# Mutating a minibinder against guanylate kinase

The target is guanylate kinase from Chloroflexota.

Target sequence: MTKHKTILKNYGGFLFVISGPSGVGKDTVVSEIKKLKHPYHYPITITTRKPRIEEIDGTHYFFVNKTKFQELILQDQLLEWANVYGDLYGVPKEPVYKALEKGNQVILKLDVQGALKIKSDFPKSTLIFITAPDSELKSRLIKRMTESNEEISQRLETAKKEKKMIREFDYKINNKNGNLKDTVSQINKIINLVTNTSIK

Starting binder sequence: MSLEDQLRALFEKIRRAGRITPRDKREFRRLMLRYQRERQPNFDEAARRRVLRRTEGFFRFFERQENSEDLQSMFEILLQ

Computed backbone of the complex, before any changes:
């Protein structure tokens, strides 16, 4: 039984973090990578959002109430967490640690601040920054029809600040014109390169 | 004024301000360490590190949440 309450320091696996500014399409990129059926490990996220009719606890998410999530934060059982429109989402430490100890390639999707925290805690991790031109980011945010002009302006400011952090990342991928297949291909090449080079 | 009363007063101050400053964090850590030390007669380095870790978790939660009920609930859990 593994009771890791601190940072795992010795592991045979590889930790990858896919990140980028708001509006870049991280969710879409990760969803497309999953379709290729590579044997990557994608940790099941813990959330306080109520499950949708077709969602299964332990498969799509671990669904918990807010009190339980708050306890996980205080007990340091989460690698990272975020508030997304009033609902909490977090990556549990134990499944990630087990996958890394087994030698798996673990894929996380985090915002820029979460990615930087992971790099600080796991210096051997590989951070992949997905970016796009400012005009494409603005266009994608505007197409989200439920947001006001002020909300869009705030997201653009956040995205610009996030792009300044690109130098903290190990790899940069420009998702030009939304070329999803090219972006996914570059990510898979990076994963293979890092895995094969580090093994010797 | 008890350590718990001081912690509650500081929590209400920062909640009303809507931000937590580095000075507030230093005072919060100091009070939390003293508060938990009084509740745990055998307060070793592991206990000290655990208190600080939980306090940092509270700061991150405070900085990412604006719902008063959620903040109050998190503070009460922290004090346990």
């Amino acid at each position: 039984m593994t009771k890791h309450k601190t940072i795992l320091k010795n592991y045979g696996g590889f930790l990858f973090v896919i990140s980028g500014p708001s509006g870049v399409g991280k969710d879409t990129v990760v969803s497309e990578i999953k379709k290729l059926k590579h044997p990557y490990h994608y940790p099941i996220t813990i959330t306080t959002r109520k499950p949708r009719i077709e969602e299964i606890d332990g498969t799509h998410y671990f669904f918990v109430n807010k009190t339980k999530f708050q306890e996980l934060i205080l007990q340091d059982q989460l690698l990272e967490w975020a508030n997304v429109y009033g609902d909490l989402y977090g990556v549990p430490k134990e499944p990630v640690y087990k996958a890394l100890e087994k030698g798996n390639q673990v894929i996380l999707k985090l915002d820029v601040q979460g990615a930087l925290k992971i790099k600080s805690d796991f210096p051997k991790s590989t951070l992949i920054f997905i970016t796009a031109p400012d005009s494409e980011l603005k266009s994608r945010l505007i197409k989200r029809m439920t947001e006001s002009n002020e909300e869009i302006s705030q997201r653009l400011e956040t995205a610009k600040k996030e792009k300044k952090m690109i130098r903290e990342f190990d790899y940069k991928i420009n998702n030009k014109n939304g070329n999803l297949k090219d972006t996914v291909s570059q990510i898979n090449k990076i994963i293979n390169l890092v895995t094969n080079t580090s093994i010797k | 004024m008890s350590l718990e009363d001081q912690l509650r007063a500081l929590f209400e101050k920062i909640r009303r301000a809507g931000r937590i400053t580095p000075r507030d964090k230093r005072e919060f850590r100091r009070l939390m360490l003293r508060y938990q030390r009084e509740r745990q007669p055998n307060f070793d380095e592991a206990a000290r590190r655990r208190v600080l870790r939980r306090t940092e978790g509270f700061f991150r939660f405070f900085e990412r949440q604006e719902n008063s009920e959620d903040l109050q609930s998190m503070f009460e859990i922290l004090l346990q």

Every structure and outcome described here is a computed prediction, and none comes from a binding experiment.

## 1. Positions 54 and 61

Mutating the starting binder from R to V at position 54 and F to V at position 61 is predicted to be deleterious. Both sites lie on helix 3, where R54 rests against target L74 and F61 against target Q70, I73 and W81. The variant has no reliably modelled pose. Valine may be too short to reach these partners, although the two effects cannot be separated. The starting design remains the template, the best design so far and the basis for the next mutation.

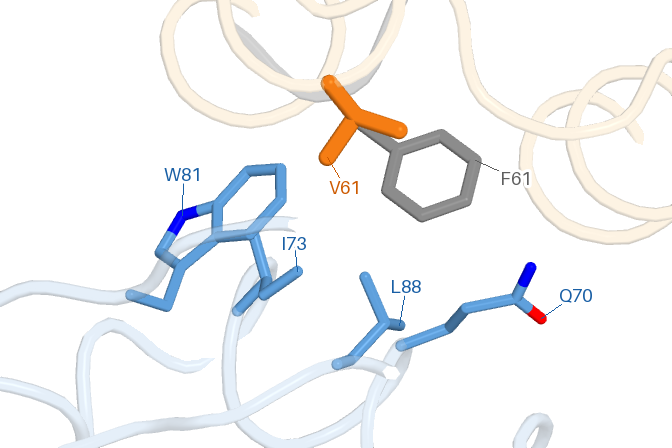
F to V at position 61, overlaid on the template's pose, with the old side chain gray, the new one orange, and target Q70, I73, W81 and L88 blue. These views use one predicted model apiece and draw its polar contacts as dashes; only those that persist from model to model count as bonds in the text.

## 2. Positions 64 and 74

R to M at position 64, together with M to V at position 74, is predicted to be deleterious. In the template, R64 on helix 3 forms a salt bridge with target E80, lies against target W81 and hydrogen-bonds to its backbone. Binder M74, on helix 4, covers target Q70, I73 and L74. The variant's placement is uncertain, and either the lost charge or the shorter hydrophobic side chain could be responsible. Neither mutation is kept.

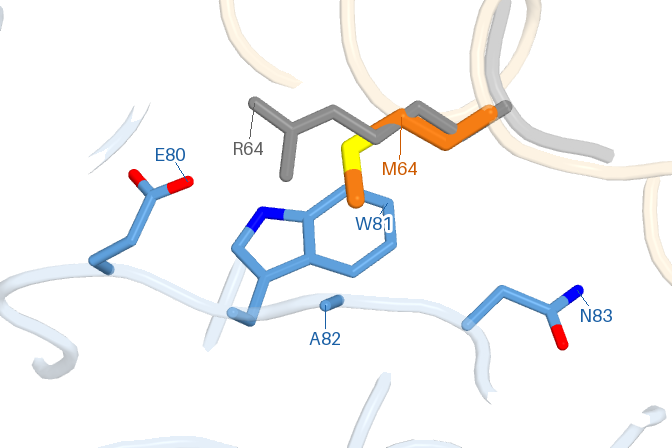
R to M at position 64, overlaid on the template's pose beside target E80, W81, A82 and N83.

## 3. Position 70

The prediction for D to E at position 70 is deleterious. Binder D70, on helix 4, meets target K66 in a salt bridge, while its backbone hydrogen-bonds to target Q70. Glutamate preserves the charge, yet no dependable pose emerges. Its extra methylene may spoil the spacing of the ion pair, and aspartate stays.

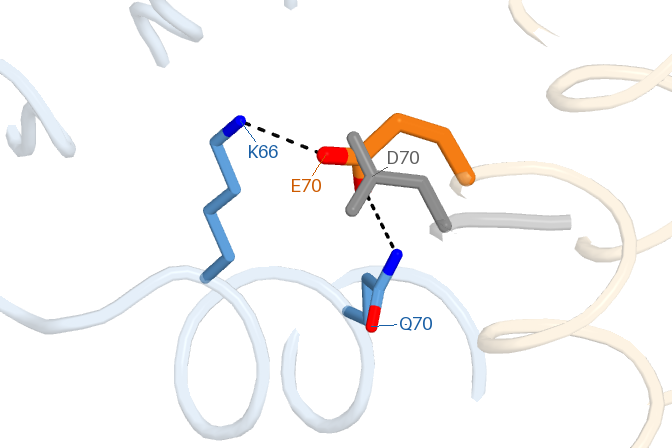
D to E at position 70, with target K66 and Q70.

## 4. Positions 73 and 78

Two helix 4 mutations, S to L at position 73 and L to R at position 78, are jointly predicted to be deleterious. Binder S73 hydrogen-bonds to target Q70, and binder L78 leans on target L74. The variant cannot be placed with confidence. Removing the hydroxyl and bringing a charge to a nonpolar contact are both plausible costs, and the template is unchanged.

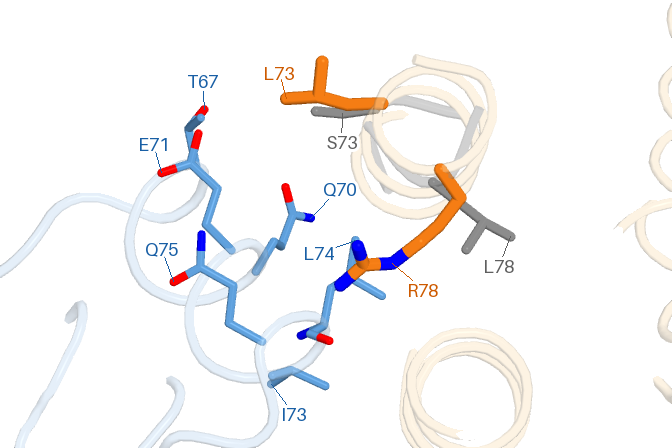
S to L at position 73 and L to R at position 78, overlaid on the template's pose near target T67, Q70, E71, I73, L74 and Q75.

## 5. Position 74

On its own, M to L at position 74 is predicted to be deleterious. The binder's methionine spans target Q70, I73 and L74, whereas the leucine variant finds no well-defined pose. Both side chains are hydrophobic, so shape probably matters: a flexible, unbranched chain may fit where a branched one cannot. Methionine is retained.

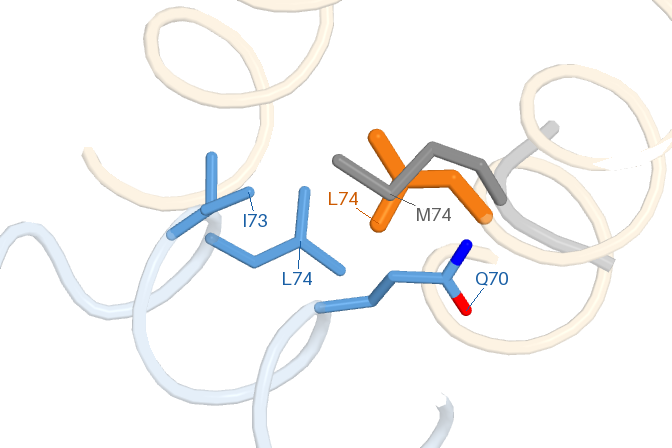
M to L at binder position 74, with target Q70, I73 and L74.

## 6. Positions 54 and 64

A deleterious effect is predicted for R to K at position 54 combined with R to K at position 64. The template's arginines engage target L74 and target E80 and W81, respectively, but the lysines' contacts cannot be assigned. Charge alone appears insufficient at one or both sites, perhaps because lysine lacks arginine's flat guanidinium group and its spread of hydrogen-bond donors. Both arginines stay.

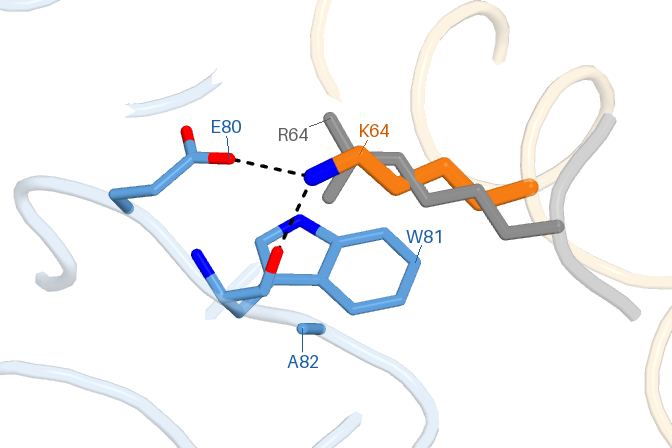
R to K at position 64, with target E80, W81 and A82.

## 7. Position 54

R to E at position 54 is predicted to be neutral. Glutamate lies against target L74 as arginine does, suggesting that this contact needs no positive charge. Elsewhere, binder R53 gains packing and a hydrogen bond with target H4, and binder R60 forms a salt bridge with target D76. Target Q70, however, loses its contact with binder F61 and its hydrogen bond to the backbone of binder D70. These shifts may cancel, and the template keeps R54.

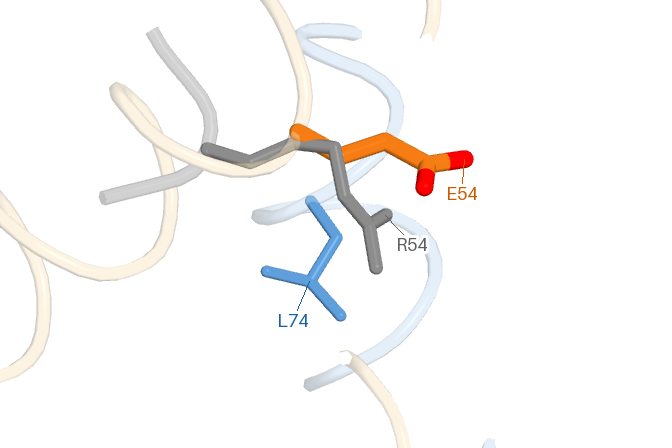
R to E at position 54, with target L74.

## 8. Position 64

Changing R to L at position 64 is predicted to be deleterious. Leucine can reproduce neither the salt bridge to target E80 nor the hydrogen bond to the backbone of target W81, and the complex is no longer modelled reliably. Hydrophobic bulk seems a poor substitute for these polar links, and the mutation is dropped.

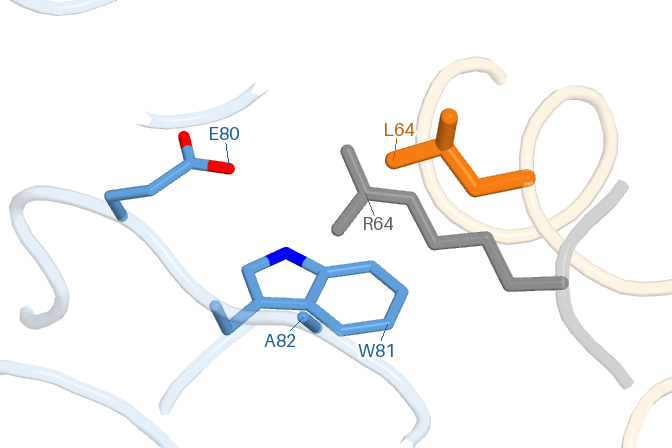
R to L at position 64, with target E80, W81 and A82.

## 9. Positions 58 and 61

F to W at position 58 and F to Q at position 61 are predicted to be deleterious as a pair. On helix 3, F58 only grazes target L74, while F61 sits against target Q70, I73 and W81. With no trustworthy pose for the variant, crowding by tryptophan and loss of the aromatic ring at position 61 both remain possible causes. The template stands.

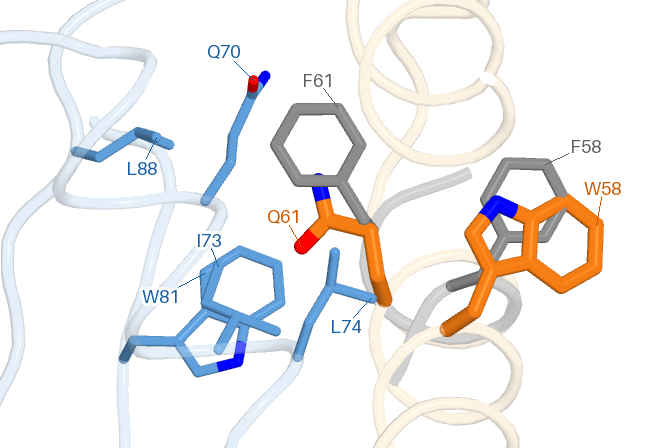
F to W at position 58 and F to Q at position 61, with target Q70, I73, L74, W81 and L88.

## 10. Position 57

G to L at position 57 is predicted to be strongly beneficial. The glycine, on helix 3, scarcely reaches target I73 and L74, whereas leucine settles against both and against target D76. It probably fills a vacant space over the nonpolar patch, and it also favors a helix more than glycine does. Binder R53 now lies near the like charge of target K93, apparently a tolerable cost. This variant becomes the template.

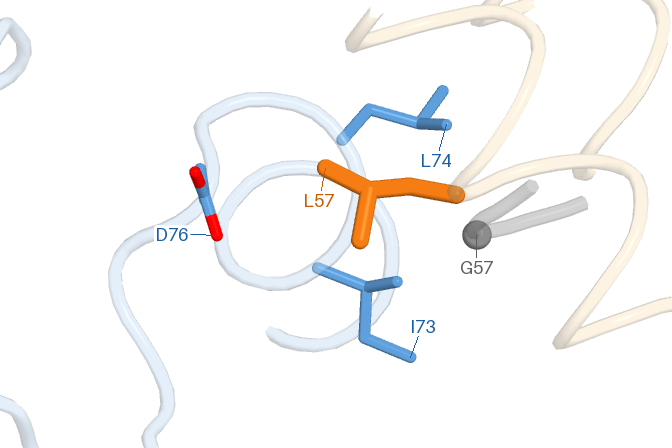
G to L at position 57, with target I73, L74 and D76.

## 11. Positions 53 and 77

For R to Y at position 53 with I to V at position 77, the predicted effect is strongly deleterious. On helix 3, tyrosine touches target H4, K5 and D76 and removes the positive charge near target K93, but it trades the salt bridge to D76 for a hydrogen bond. On helix 4, valine keeps isoleucine's contacts with target E71 and L74 while losing Q70. Binder L57 also parts from target I73. Any of these losses may contribute, and neither mutation is carried forward.

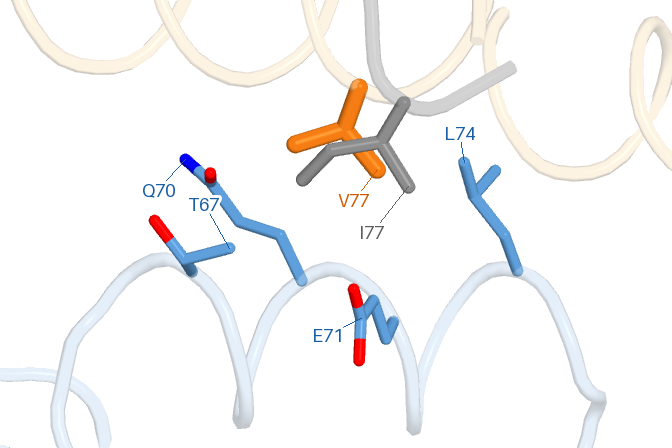
I to V at position 77, with target T67, Q70, E71 and L74.

## 12. Position 57

L to F at position 57 is predicted to be strongly deleterious. Leucine fits against target I73, L74 and D76, but phenylalanine leaves the binder without a convincing pose. Together with round 10, this suggests a space of limited size, which glycine underfills and a rigid ring overfills. Leucine stays.

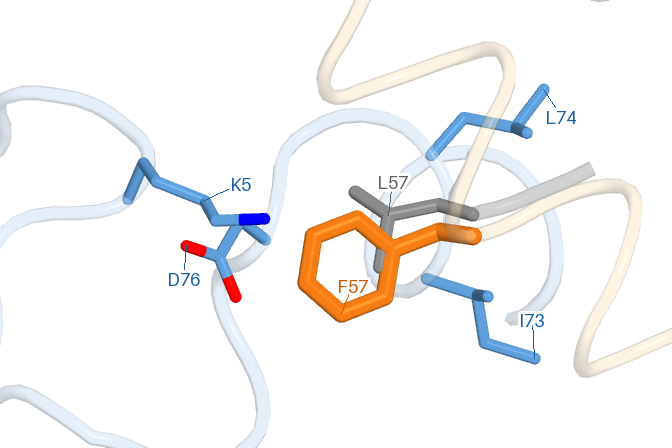
L to F at position 57, with target K5, I73, L74 and D76.

## 13. Position 64

A charge reversal, R to D at position 64, is predicted to be deleterious. Aspartate still touches target W81 but loses the hydrogen bond to its backbone and the salt bridge with target E80. Binder R60 now pairs with E80 and contacts W81, which apparently does not make up the loss. The template keeps R64.

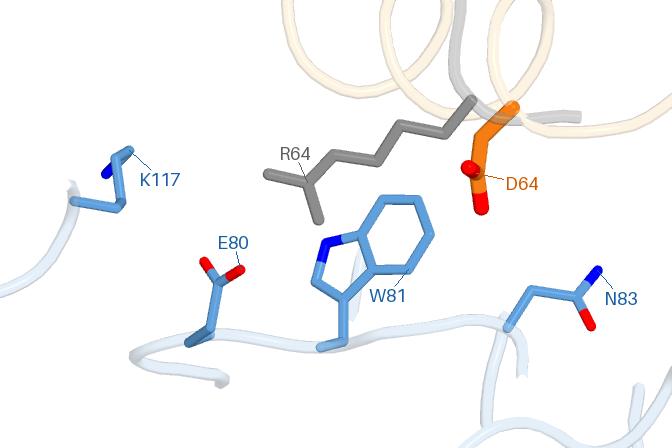
R to D at position 64, with target E80, W81, N83 and K117.

## 14. Position 50

A beneficial effect is predicted for R to Y at position 50. The arginine, on helix 3, has no persistent partner, whereas tyrosine lies against M1 and H4 at the target's N terminus. Binder R53 also gains contact with H4. The broad ring plausibly extends the interface at its edge, and Y50 joins the template.

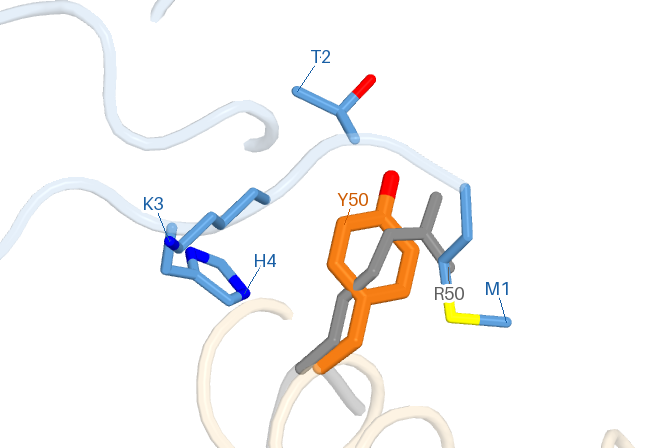
R to Y at position 50, with target M1, T2, K3 and H4.

## 15. Position 54

R to M at position 54 is predicted to be strongly deleterious. Methionine might seem suited to replace arginine against target L74, yet the variant has no secure pose. That contact alone does not explain the result. Since glutamate is tolerated on the starting design, a polar tip may matter here. Arginine remains.

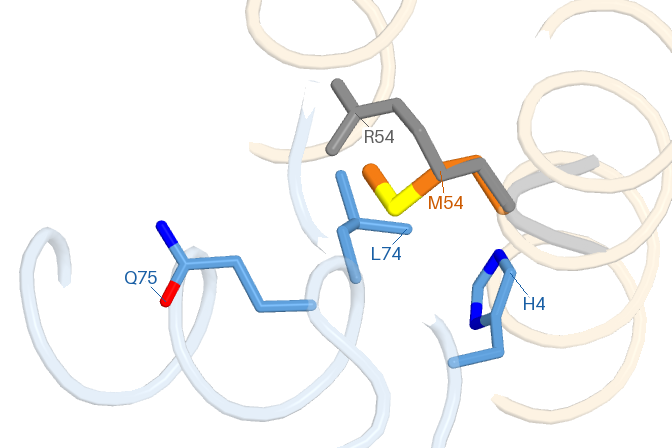
R to M at position 54, overlaid on the template's pose near target H4, L74 and Q75.

## 16. Position 54

With R to W at position 54, the prediction is again strongly deleterious. Whether tryptophan preserves the contact with target L74 is unclear, because the binder cannot be positioned reliably. Bulk may contribute, but the loss of a charged, well-hydrated end would account for methionine as well. The template is unchanged.

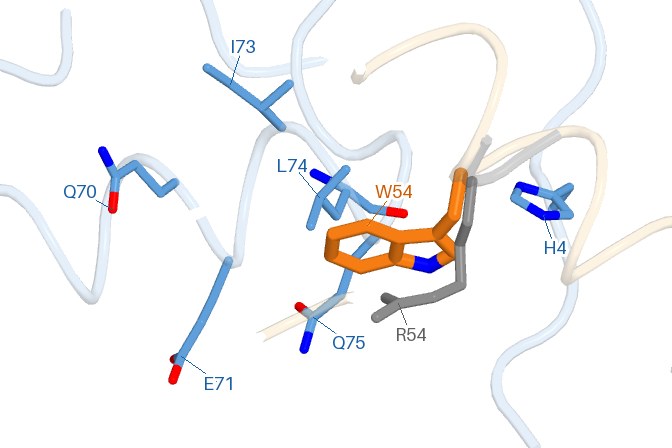
R to W at position 54, overlaid on the template's pose near target H4, Q70, E71, I73, L74 and Q75.

## 17. Positions 60 and 65

Together, R to E at position 60 and Q to V at position 65 are predicted to be beneficial. On helix 3, R60 lies near the like charge of target K117; glutamate removes that pairing and only brushes target W81. In the following loop, valine exchanges glutamine's hydrogen bond to target N83 for packing against W81. The backbone of binder R64 gains a hydrogen bond to N83, while binder I77 loses touch with target Q70. Relief of repulsion and new packing may both help, but neither mutation can be credited alone. Both enter the template.

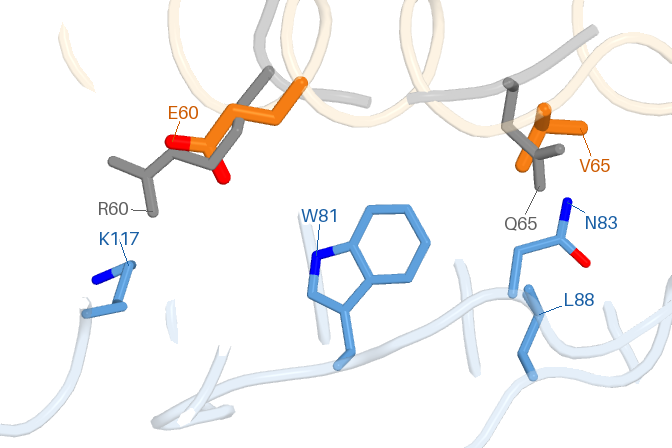
R to E at position 60 and Q to V at position 65, with target W81, N83, L88 and K117.

## 18. Position 60

E to Y at position 60 is predicted to be deleterious. Where glutamate merely skims target W81, tyrosine presses against target W81 and K117 and hydrogen-bonds to target E80. Binder I77 also regains target Q70. Binder R64, however, loses its packing against W81 and its backbone hydrogen bond to target N83. The ring may displace interactions worth more than its own, and the lost negative charge near K117 may also count. Glutamate stays.

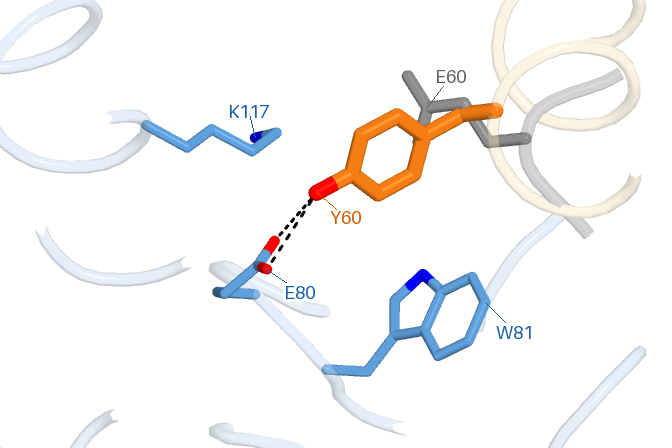
E to Y at position 60, with target E80, W81 and K117.

## The resulting design and what the target favors

The best design overall is the template from round 17, which carries Y50, L57, E60 and V65. It is predicted to be far better than the starting binder, and its interface is modelled with confidence.

Final binder sequence: MSLEDQLRALFEKIRRAGRITPRDKREFRRLMLRYQRERQPNFDEAARRYVLRRTELFFEFFERVENSEDLQSMFEILLQ

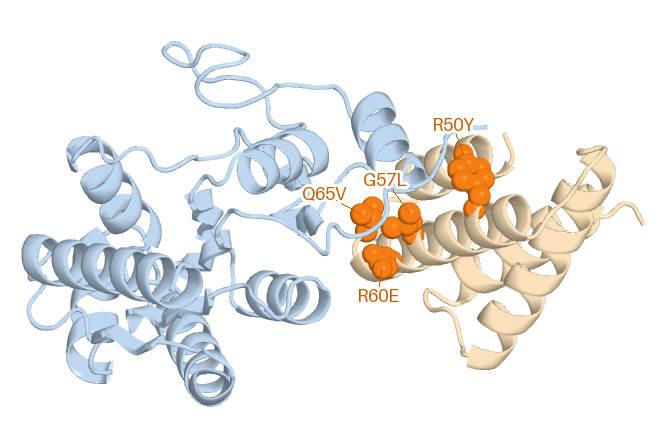
The whole final complex, with the target pale blue, the binder pale orange and the side chains that differ from the start as orange spheres.

The predictions favor a binder that covers target I73 and L74 with closely fitted hydrophobic side chains: L57 and F61 from helix 3, and M74, I77 and L78 from helix 4. Shape appears to matter as much as hydrophobicity. Leucine at binder position 57 gives the largest predicted gain, whereas phenylalanine there, or leucine at binder position 74, is disfavored.

Around this patch, the models favor complementary charges, pairing binder R64 with target E80, binder D70 with target K66, and binder R53 with target D76. No replacement tried at position 64 yields a design as good as the one with arginine, and position 70 prefers aspartate to glutamate. Beside target W81 and K117, binder E60 and V65 are favored as a pair. Tyrosine is favored at position 50, although its contacts with the target's N terminus are not among those that persist in the final model.

The predictions argue against methionine or tryptophan at position 54, where either arginine or glutamate is tolerated, and against tyrosine at position 60, whose added contacts come at the expense of those made by binder R64.